Scientist: The target is an ester cyclase from an unclassified Haladaptatus.

Target sequence: MASKATRPLESNADIVRALWETGTYGDYSLVDQYVADDYVEHSAFESEPIRGRDGFRANIEEMRAAFSDIDLTIEDIFAAGDEVALRWRLNAKHTGDLRGIAPTNKPVEISGIEIDRFEDGKVVEAWNQFDSLGMLQQMGALPDEMGS

Starting minibinder: GDDDDDDDDDLRAELEAIIRRLLMIFGMPDDEIEEVMKEIVGEEGEEAADNKEKAIAILEKAISFFQANGLPRVFIEYLKEVLEQVKQMQ

Computed backbone of the complex, before any changes:
Amino acid sequence: MASKATRPLESNADIVRALWETGTYGDYSLVDQYVADDYVEHSAFESEPIRGRDGFRANIEEMRAAFSDIDLTIEDIFAAGDEVALRWRLNAKHTGDLRGIAPTNKPVEISGIEIDRFEDGKVVEAWNQFDSLGMLQQMGALPDEMGS
Amino acid sequence: GDDDDDDDDDLRAELEAIIRRLLMIFGMPDDEIEEVMKEIVGEEGEEAADNKEKAIAILEKAISFFQANGLPRVFIEYLKEVLEQVKQMQ
């Protein structure tokens, strides 16, 4: 089985797809090659930007610790200039601690959009937005209506 | 007691749990969350207000804190929706 690390990827969109399709499932073999050491990710779900390759890995590991039966779907992906836009969907089960929310064993379907900016064949900056309120509501962590 | 016939104490507890959870998901450390909750809730018995008015005050303080500290806009809008629901309660 040939690893993706043995051949350069041809386009920025191919790199983003590969990073998501490996990292989501715990394979970080592409990170050193395709994520910049000064990487910055902006997420509405984080109080501070995610930084560096260690931050890139740690963010994915947090998701993987909270969720099992992970099934990623890349809905759309396209490149323009030095940027790649990705629309993604993730189906999973909440089976681990999520920032103090004990596992509920409920299924979740989470969707979002990310824009990645490239320099010299590496992702240097990303903007990720996803339905964090919907995620919390699916888990039963926030009610839809009060006083019931 | 009065819990079965009066859901105001349940309402306050639910609101506090919601606010704590939003702060936890945001990544705030537990000891900092406790300090923030003290400021939002205030001390028991500081003001003799009905439970609806107290719930509104808690929500308004939480919204103000979230806005001032850059918490996610979707969390702020959720609390505003909760505030409107509480205002409409009978």

Colleague: Every structure and change in binding here is computed, not measured.

Scientist: Characterise the effect of the binder substitutions E14L/F26K/F75Y.

Colleague: Neutral: predicted binding is about the same. L14 lies against target M146, as E14 did. K26 replaces ring packing on target S47 with hydrogen bonds to that loop, while Y75 trades target F45 for L133 and a hydrogen bond to S132. These exchanges may balance out. The starting design remains the incumbent.

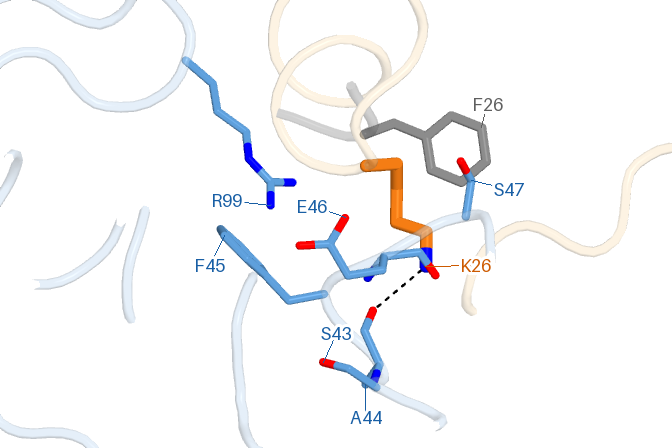
F26K beside target A44, E46 and S47, with the old side chain gray, the new one orange and target residues blue. In every panel, a dashed line is a polar contact in that particular model; the description keeps to bonds found in a majority of the models.

Scientist: Say whether E14N/R21Y/I25M raises binding.

Colleague: It doesn't; it lowers predicted binding, and no reliable pose emerges. In helix 1, E14 touched target M146, R21 hydrogen-bonded to the backbone of target A141, and I25 met target L136. Disturbing any of these could be responsible.

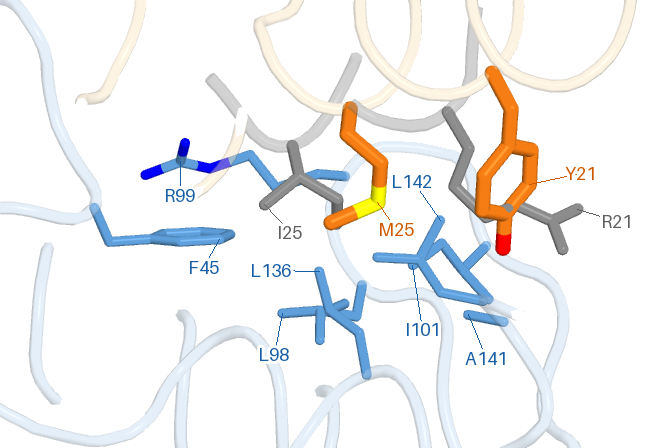
I25M and R21Y with target R99, I101, L136 and A141.

Scientist: Quick check on M24R/V74E: gain, loss, or wash?

Colleague: A predicted gain, and both substitutions carry forward. M24 only grazed target R99 and G100, whereas R24 packs against R99; arginines can stack despite their like charges. Position 74, in helix 5, stays at the fringe near target S132. Neither substitution can be credited alone.

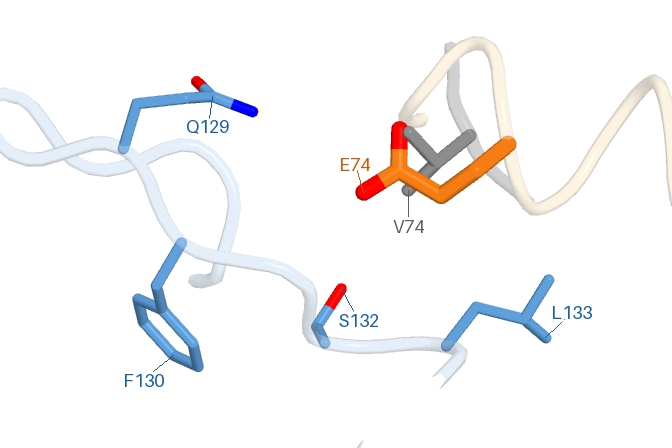
V74E with target Q129, F130, S132 and L133.

Scientist: Is I18Y/I25F an upgrade over the incumbent?

Colleague: No, it's a predicted downgrade. Y18 still meets target L142, P143 and M146. F25 keeps target R99 and L136 but moves from F45 and I101 toward F130, S132 and M135. Binder E14 and M89 lose target M146, so the larger rings may shift the fit.

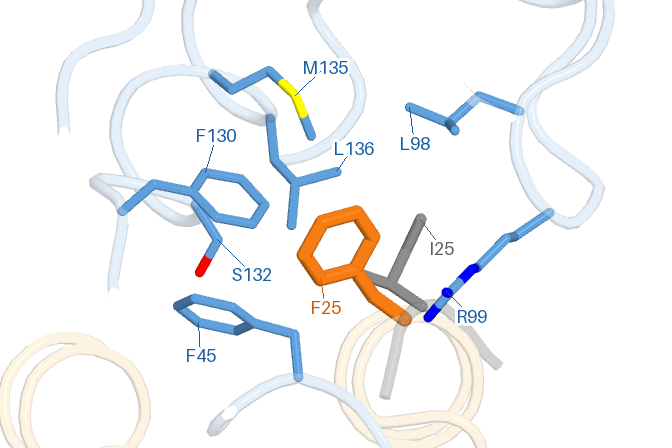
I25F with target F45, F130, M135 and L136.

Scientist: With R24E/Y78E, does the binder become less sticky?

Colleague: Yes, it is predicted to be far less sticky, with no dependable pose. Y78, in helix 5, covered target L133 and L142 and hydrogen-bonded to the P143 backbone. A charge between those leucines is probably costly, though replacing R24, which rested on target R99, may also matter.

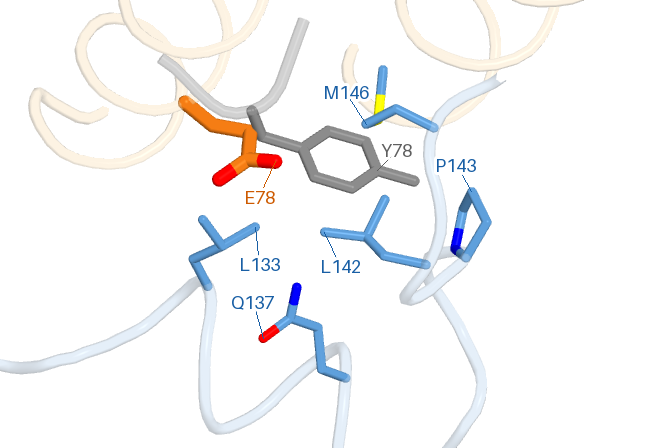
Y78E with target L133, L142 and P143.

Scientist: How would you characterise D30P/V82W?

Colleague: Favourable: predicted binding improves, giving a new incumbent. In helix 5, V82 reached only target M146, while the broad W82 ring also covers P143. Binder F26 gains target F45, although binder E14, L15 and I18 lose target M146. Position 30, in helix 2, makes no lasting contact either way. Tryptophan offers the more obvious explanation, but proline could contribute.

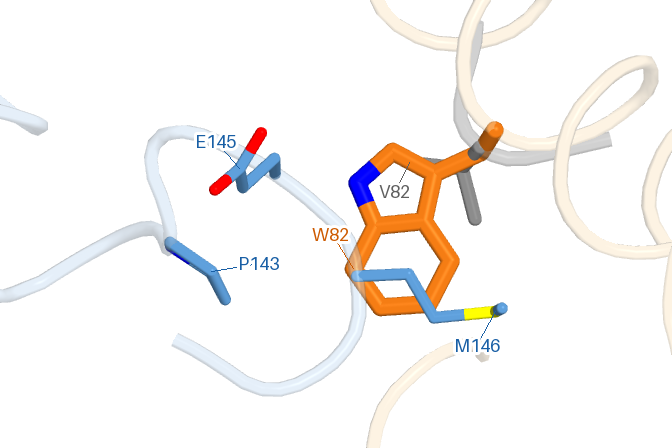
V82W with target P143, E145 and M146.

Scientist: Does E14M/F75D/Q85E raise binding?

Colleague: It doesn't; predicted binding falls sharply and the pose becomes uncertain. E14 was marginal, but F75 sat against target F45 and L133, an oily surface ill suited to aspartate. Q85 hydrogen-bonded to the backbone of target M146, and glutamate lacks its amide donor. Either change could hurt.

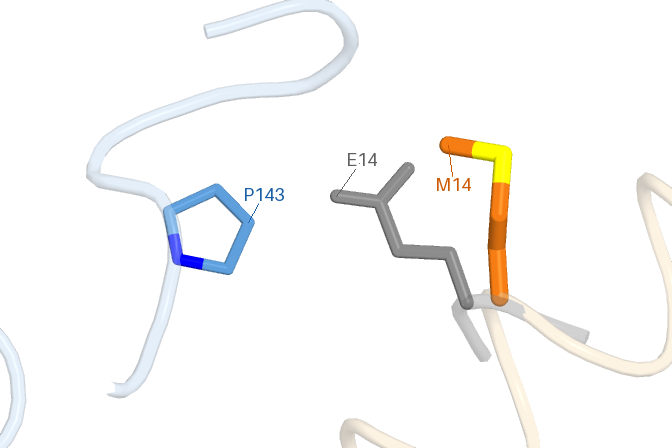
E14M near target P143, with the variant laid onto the earlier design's pose.

Scientist: L11I/I25H: gain, loss, or wash?

Colleague: A large predicted loss, without a trustworthy pose. L11, in helix 1, had no stable contact, while I25 nestled among target L98, R99, I101 and L136. Polar histidine plausibly suits that mostly hydrophobic patch poorly.

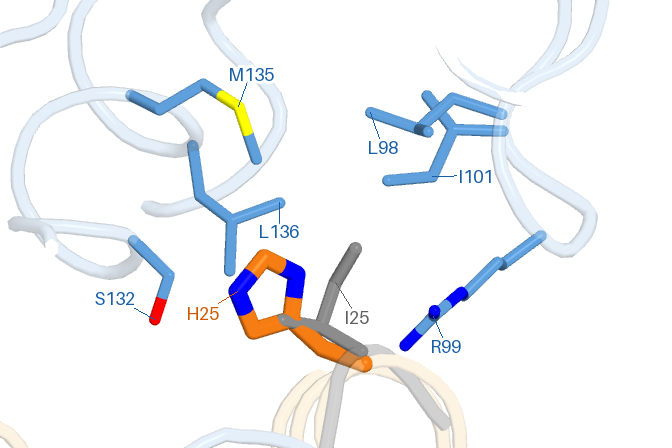
I25H near target L98, R99, I101 and L136, with the variant laid onto the earlier design's pose.

Scientist: Is I18E/F26W/Y78F an upgrade?

Colleague: No, it's a steep predicted downgrade, and the binder cannot be placed confidently. E18 puts charge where isoleucine met target L142 and P143. W26 adds bulk at the target's A44 to S47 loop, and F78 lacks the hydroxyl for bonding to target P143. All are plausible causes.

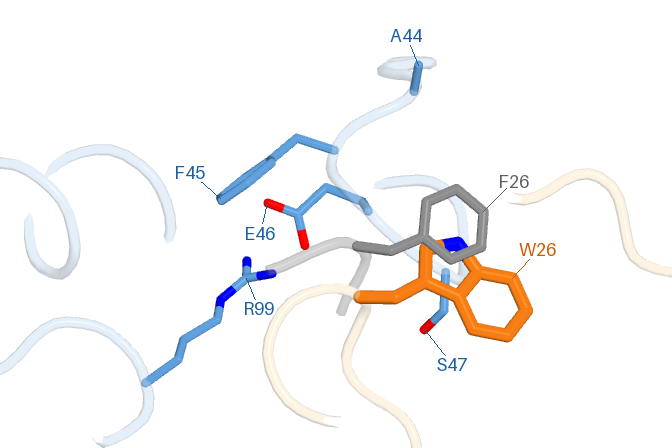
F26W with target A44, F45, E46 and S47.

Scientist: Does F75R/Q85A make the binder less sticky?

Colleague: Yes, far less in the prediction, which gives no settled pose. Arginine brings charge to the site facing target F45 and L133, and alanine cannot make glutamine's side-chain hydrogen bond to target M146. Both charges at 75 fare badly, but each comes with a substitution at 85, so the cause is unresolved.

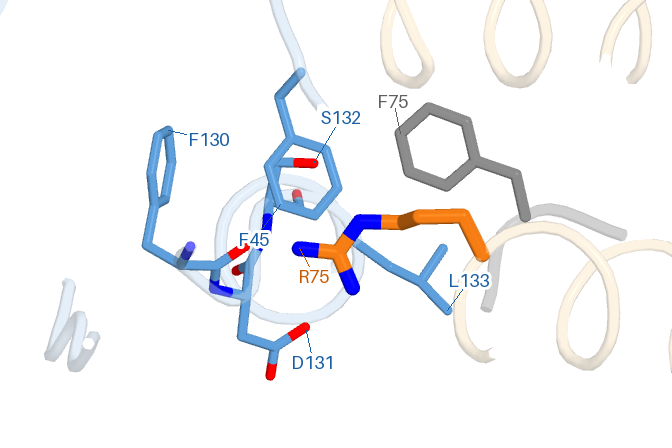
F75R near target F45 and L133, with the variant laid onto the earlier design's pose.

Scientist: Characterise the effect of F26M/E74I.

Colleague: Strongly unfavourable: predicted binding suffers, and the pose is unreliable. F26 lay along target A44 to S47, with a main-chain hydrogen bond to S47. Flexible methionine may support that arrangement less well. E74 only brushed target L133, but its replacement could matter too.

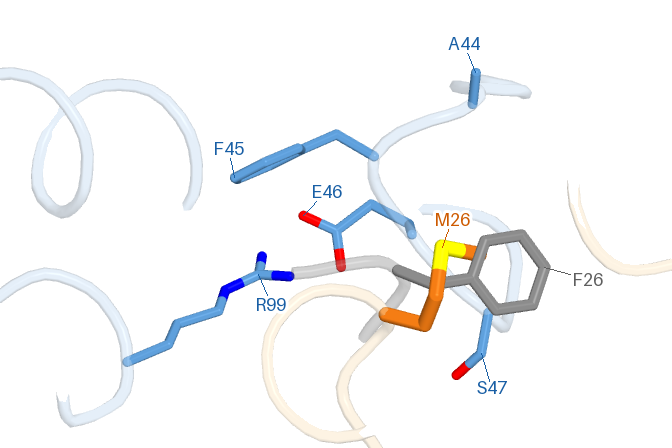
F26M with target A44, F45, E46 and S47.

Scientist: Say whether P72I/F75W raises binding.

Colleague: It doesn't; computed binding drops. Binder loop position 72 moves from target F45 to A44. W75 keeps target F45 and L133 and adds a hydrogen bond to S132. The contacts don't readily explain the drop; losing proline's rigidity is one possibility.

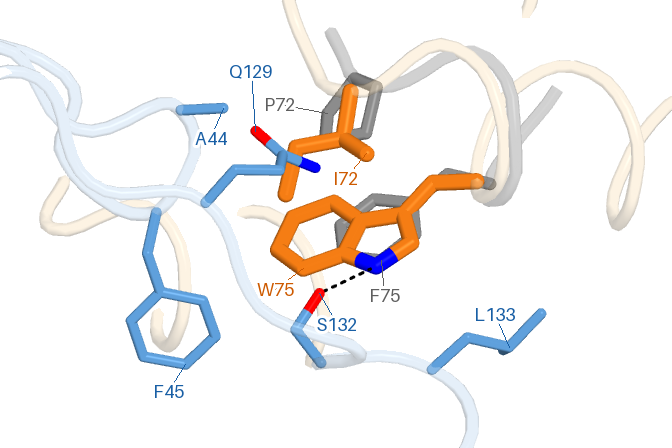
F75W and P72I with target A44, F45, S132 and L133.

Scientist: Quick check on I18L/R24Y/F75W: gain, loss, or wash?

Colleague: A predicted wash, so the incumbent stays. W75 again bonds to target S132 and now reaches L136, while Y24 meets target R99 without a like charge. However, L18 loosens from target L142 and P143, and binder R21 loses packing against target I101 and A141. These effects may cancel.

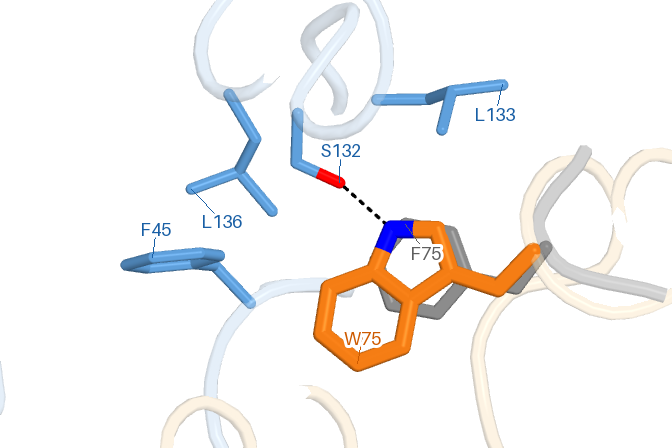
F75W with target F45, S132, L133 and L136.

Scientist: Is I18P/R24W an upgrade over the incumbent?

Colleague: No, it's a major predicted downgrade, with no credible pose. Proline probably distorts helix 1 just where I18 met target L142 and P143. That obscures whatever W24 does near target R99.

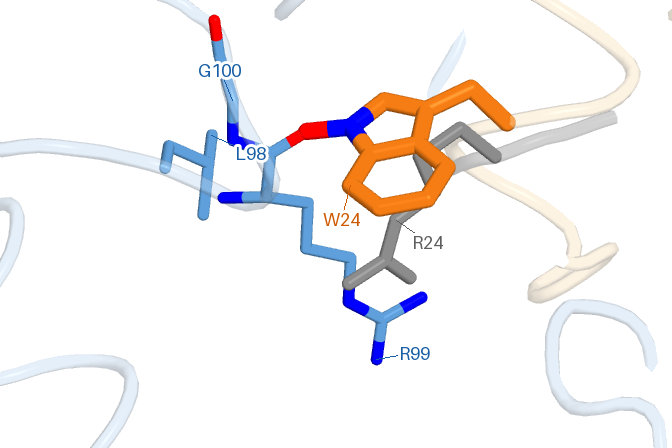
R24W with target L98, R99 and G100.

Scientist: With R12L/A17E/E81R, does the binder become less sticky?

Colleague: No, it is predicted to be far stickier, and becomes the incumbent. Positions 12 and 17, in helix 1, have no persistent contact before or after, and R81, in helix 5, newly grazes target L133. Binder F75 gains target L136 and L142, and the charge of R24 no longer sits close to target R99, though binder R21 and L22 lose some packing. The benefit may be indirect, through how the helices settle, but the contacts don't fully explain its size.

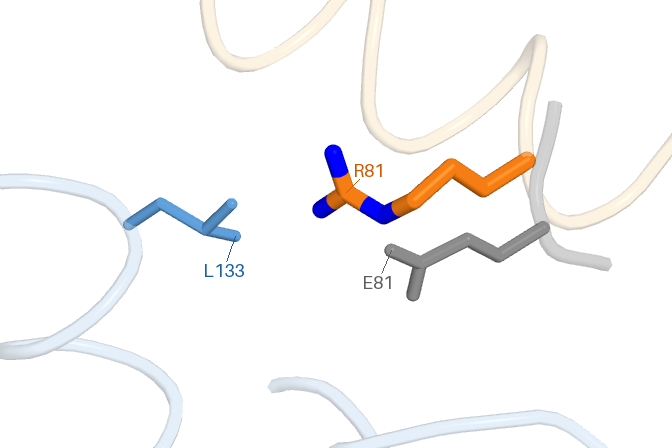
E81R with target L133.

Scientist: What is the effect of E14M/R73Q/W82F?

Colleague: Very unfavourable for predicted binding. M14 shifts from target P143 to M146, position 73 stays off the interface, and F82 keeps tryptophan's partners, target P143, E145 and M146. Despite some new contacts elsewhere, binder F75 loses target L136 and L142, and binder I25 loses target F45, suggesting a poorer central fit.

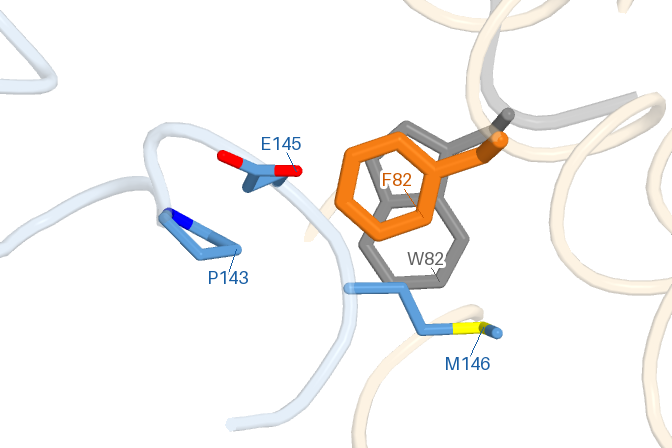
W82F with target P143, E145 and M146.

Scientist: Does D31E/K38E raise binding?

Colleague: It doesn't; predicted binding is flat, and neither is kept. Both helix 2 positions lack lasting target contacts before and after, which may be why even a charge reversal matters little.

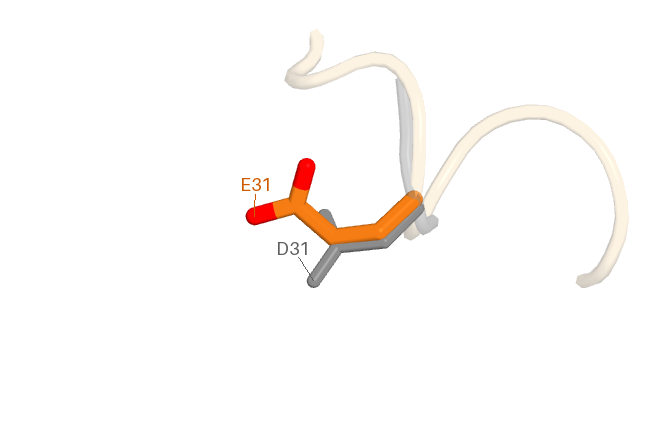
D31E, with no target residue close enough to draw.

Scientist: G1S/E43I: gain, loss, or wash?

Colleague: A computed wash, leaving the incumbent in place. Neither the binder's first residue nor position 43, in helix 3, engages the target steadily in either form.

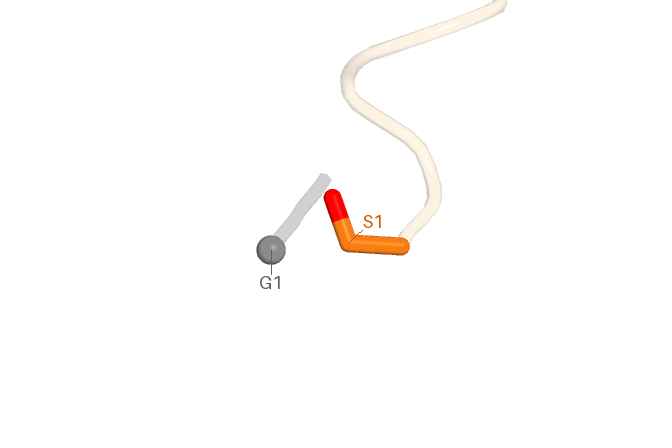
G1S, with the old binder laid onto the new pose and no target residue near enough to show.

Scientist: Is G1S/E43I/E47P an upgrade?

Colleague: No, it's a sideways move in predicted binding. Binder position 47, also in helix 3, stays off the interface like the other two, and proline appears tolerated there.

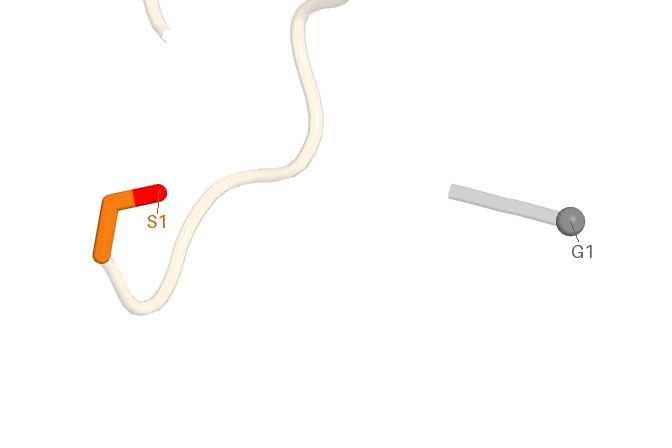
G1S, with the old binder laid onto the new pose and no target residue within drawing range.

Scientist: Which design comes out best overall?

Colleague: The one carrying R12L/A17E/M24R/D30P/V74E/E81R/V82W. It is predicted to bind far better than the start, with a confidently modelled interface.

Its sequence: GDDDDDDDDDLLAELEEIIRRLLRIFGMPPDEIEEVMKEIVGEEGEEAADNKEKAIAILEKAISFFQANGLPREFIEYLKRWLEQVKQMQ

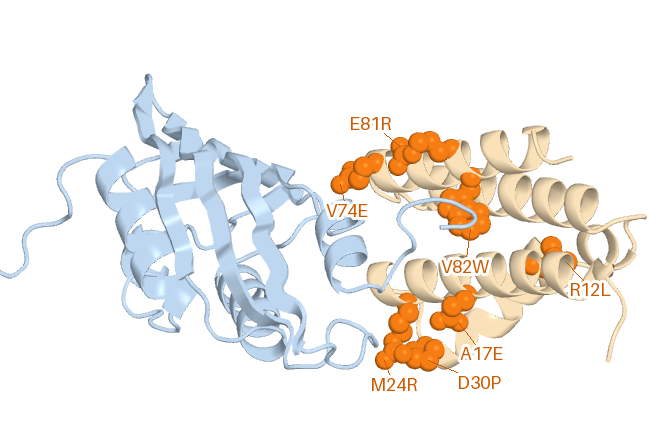
The final complex, with the target pale blue, the binder pale orange and side chains that differ from the start as orange spheres.

Scientist: What does this target want from a binder?

Colleague: The predictions favor a largely hydrophobic face on helices 1 and 5. Isoleucine suits position 18, against target L142 and P143, and position 25, among target F45, I101 and L136. Aromatics cover much of the rest: F26 on the target's F45 loop, F75 and Y78 on target L133 and L142, and W82 across target P143, E145 and M146. Around them, binder R21, Y78 and Q85 hydrogen-bond to the target's backbone, and R24 lies against target R99.

They disfavor charge at binder positions 18, 75 and 78, proline at 18, and the replacements tried for I25. There is some latitude: tyrosine or tryptophan at 75, and lysine at 26, appear in neutral variants where they form hydrogen bonds. Positions outside the interface also deserve attention, since the large predicted gain comes from there. Because every variant combines substitutions, these single-position preferences remain inferences.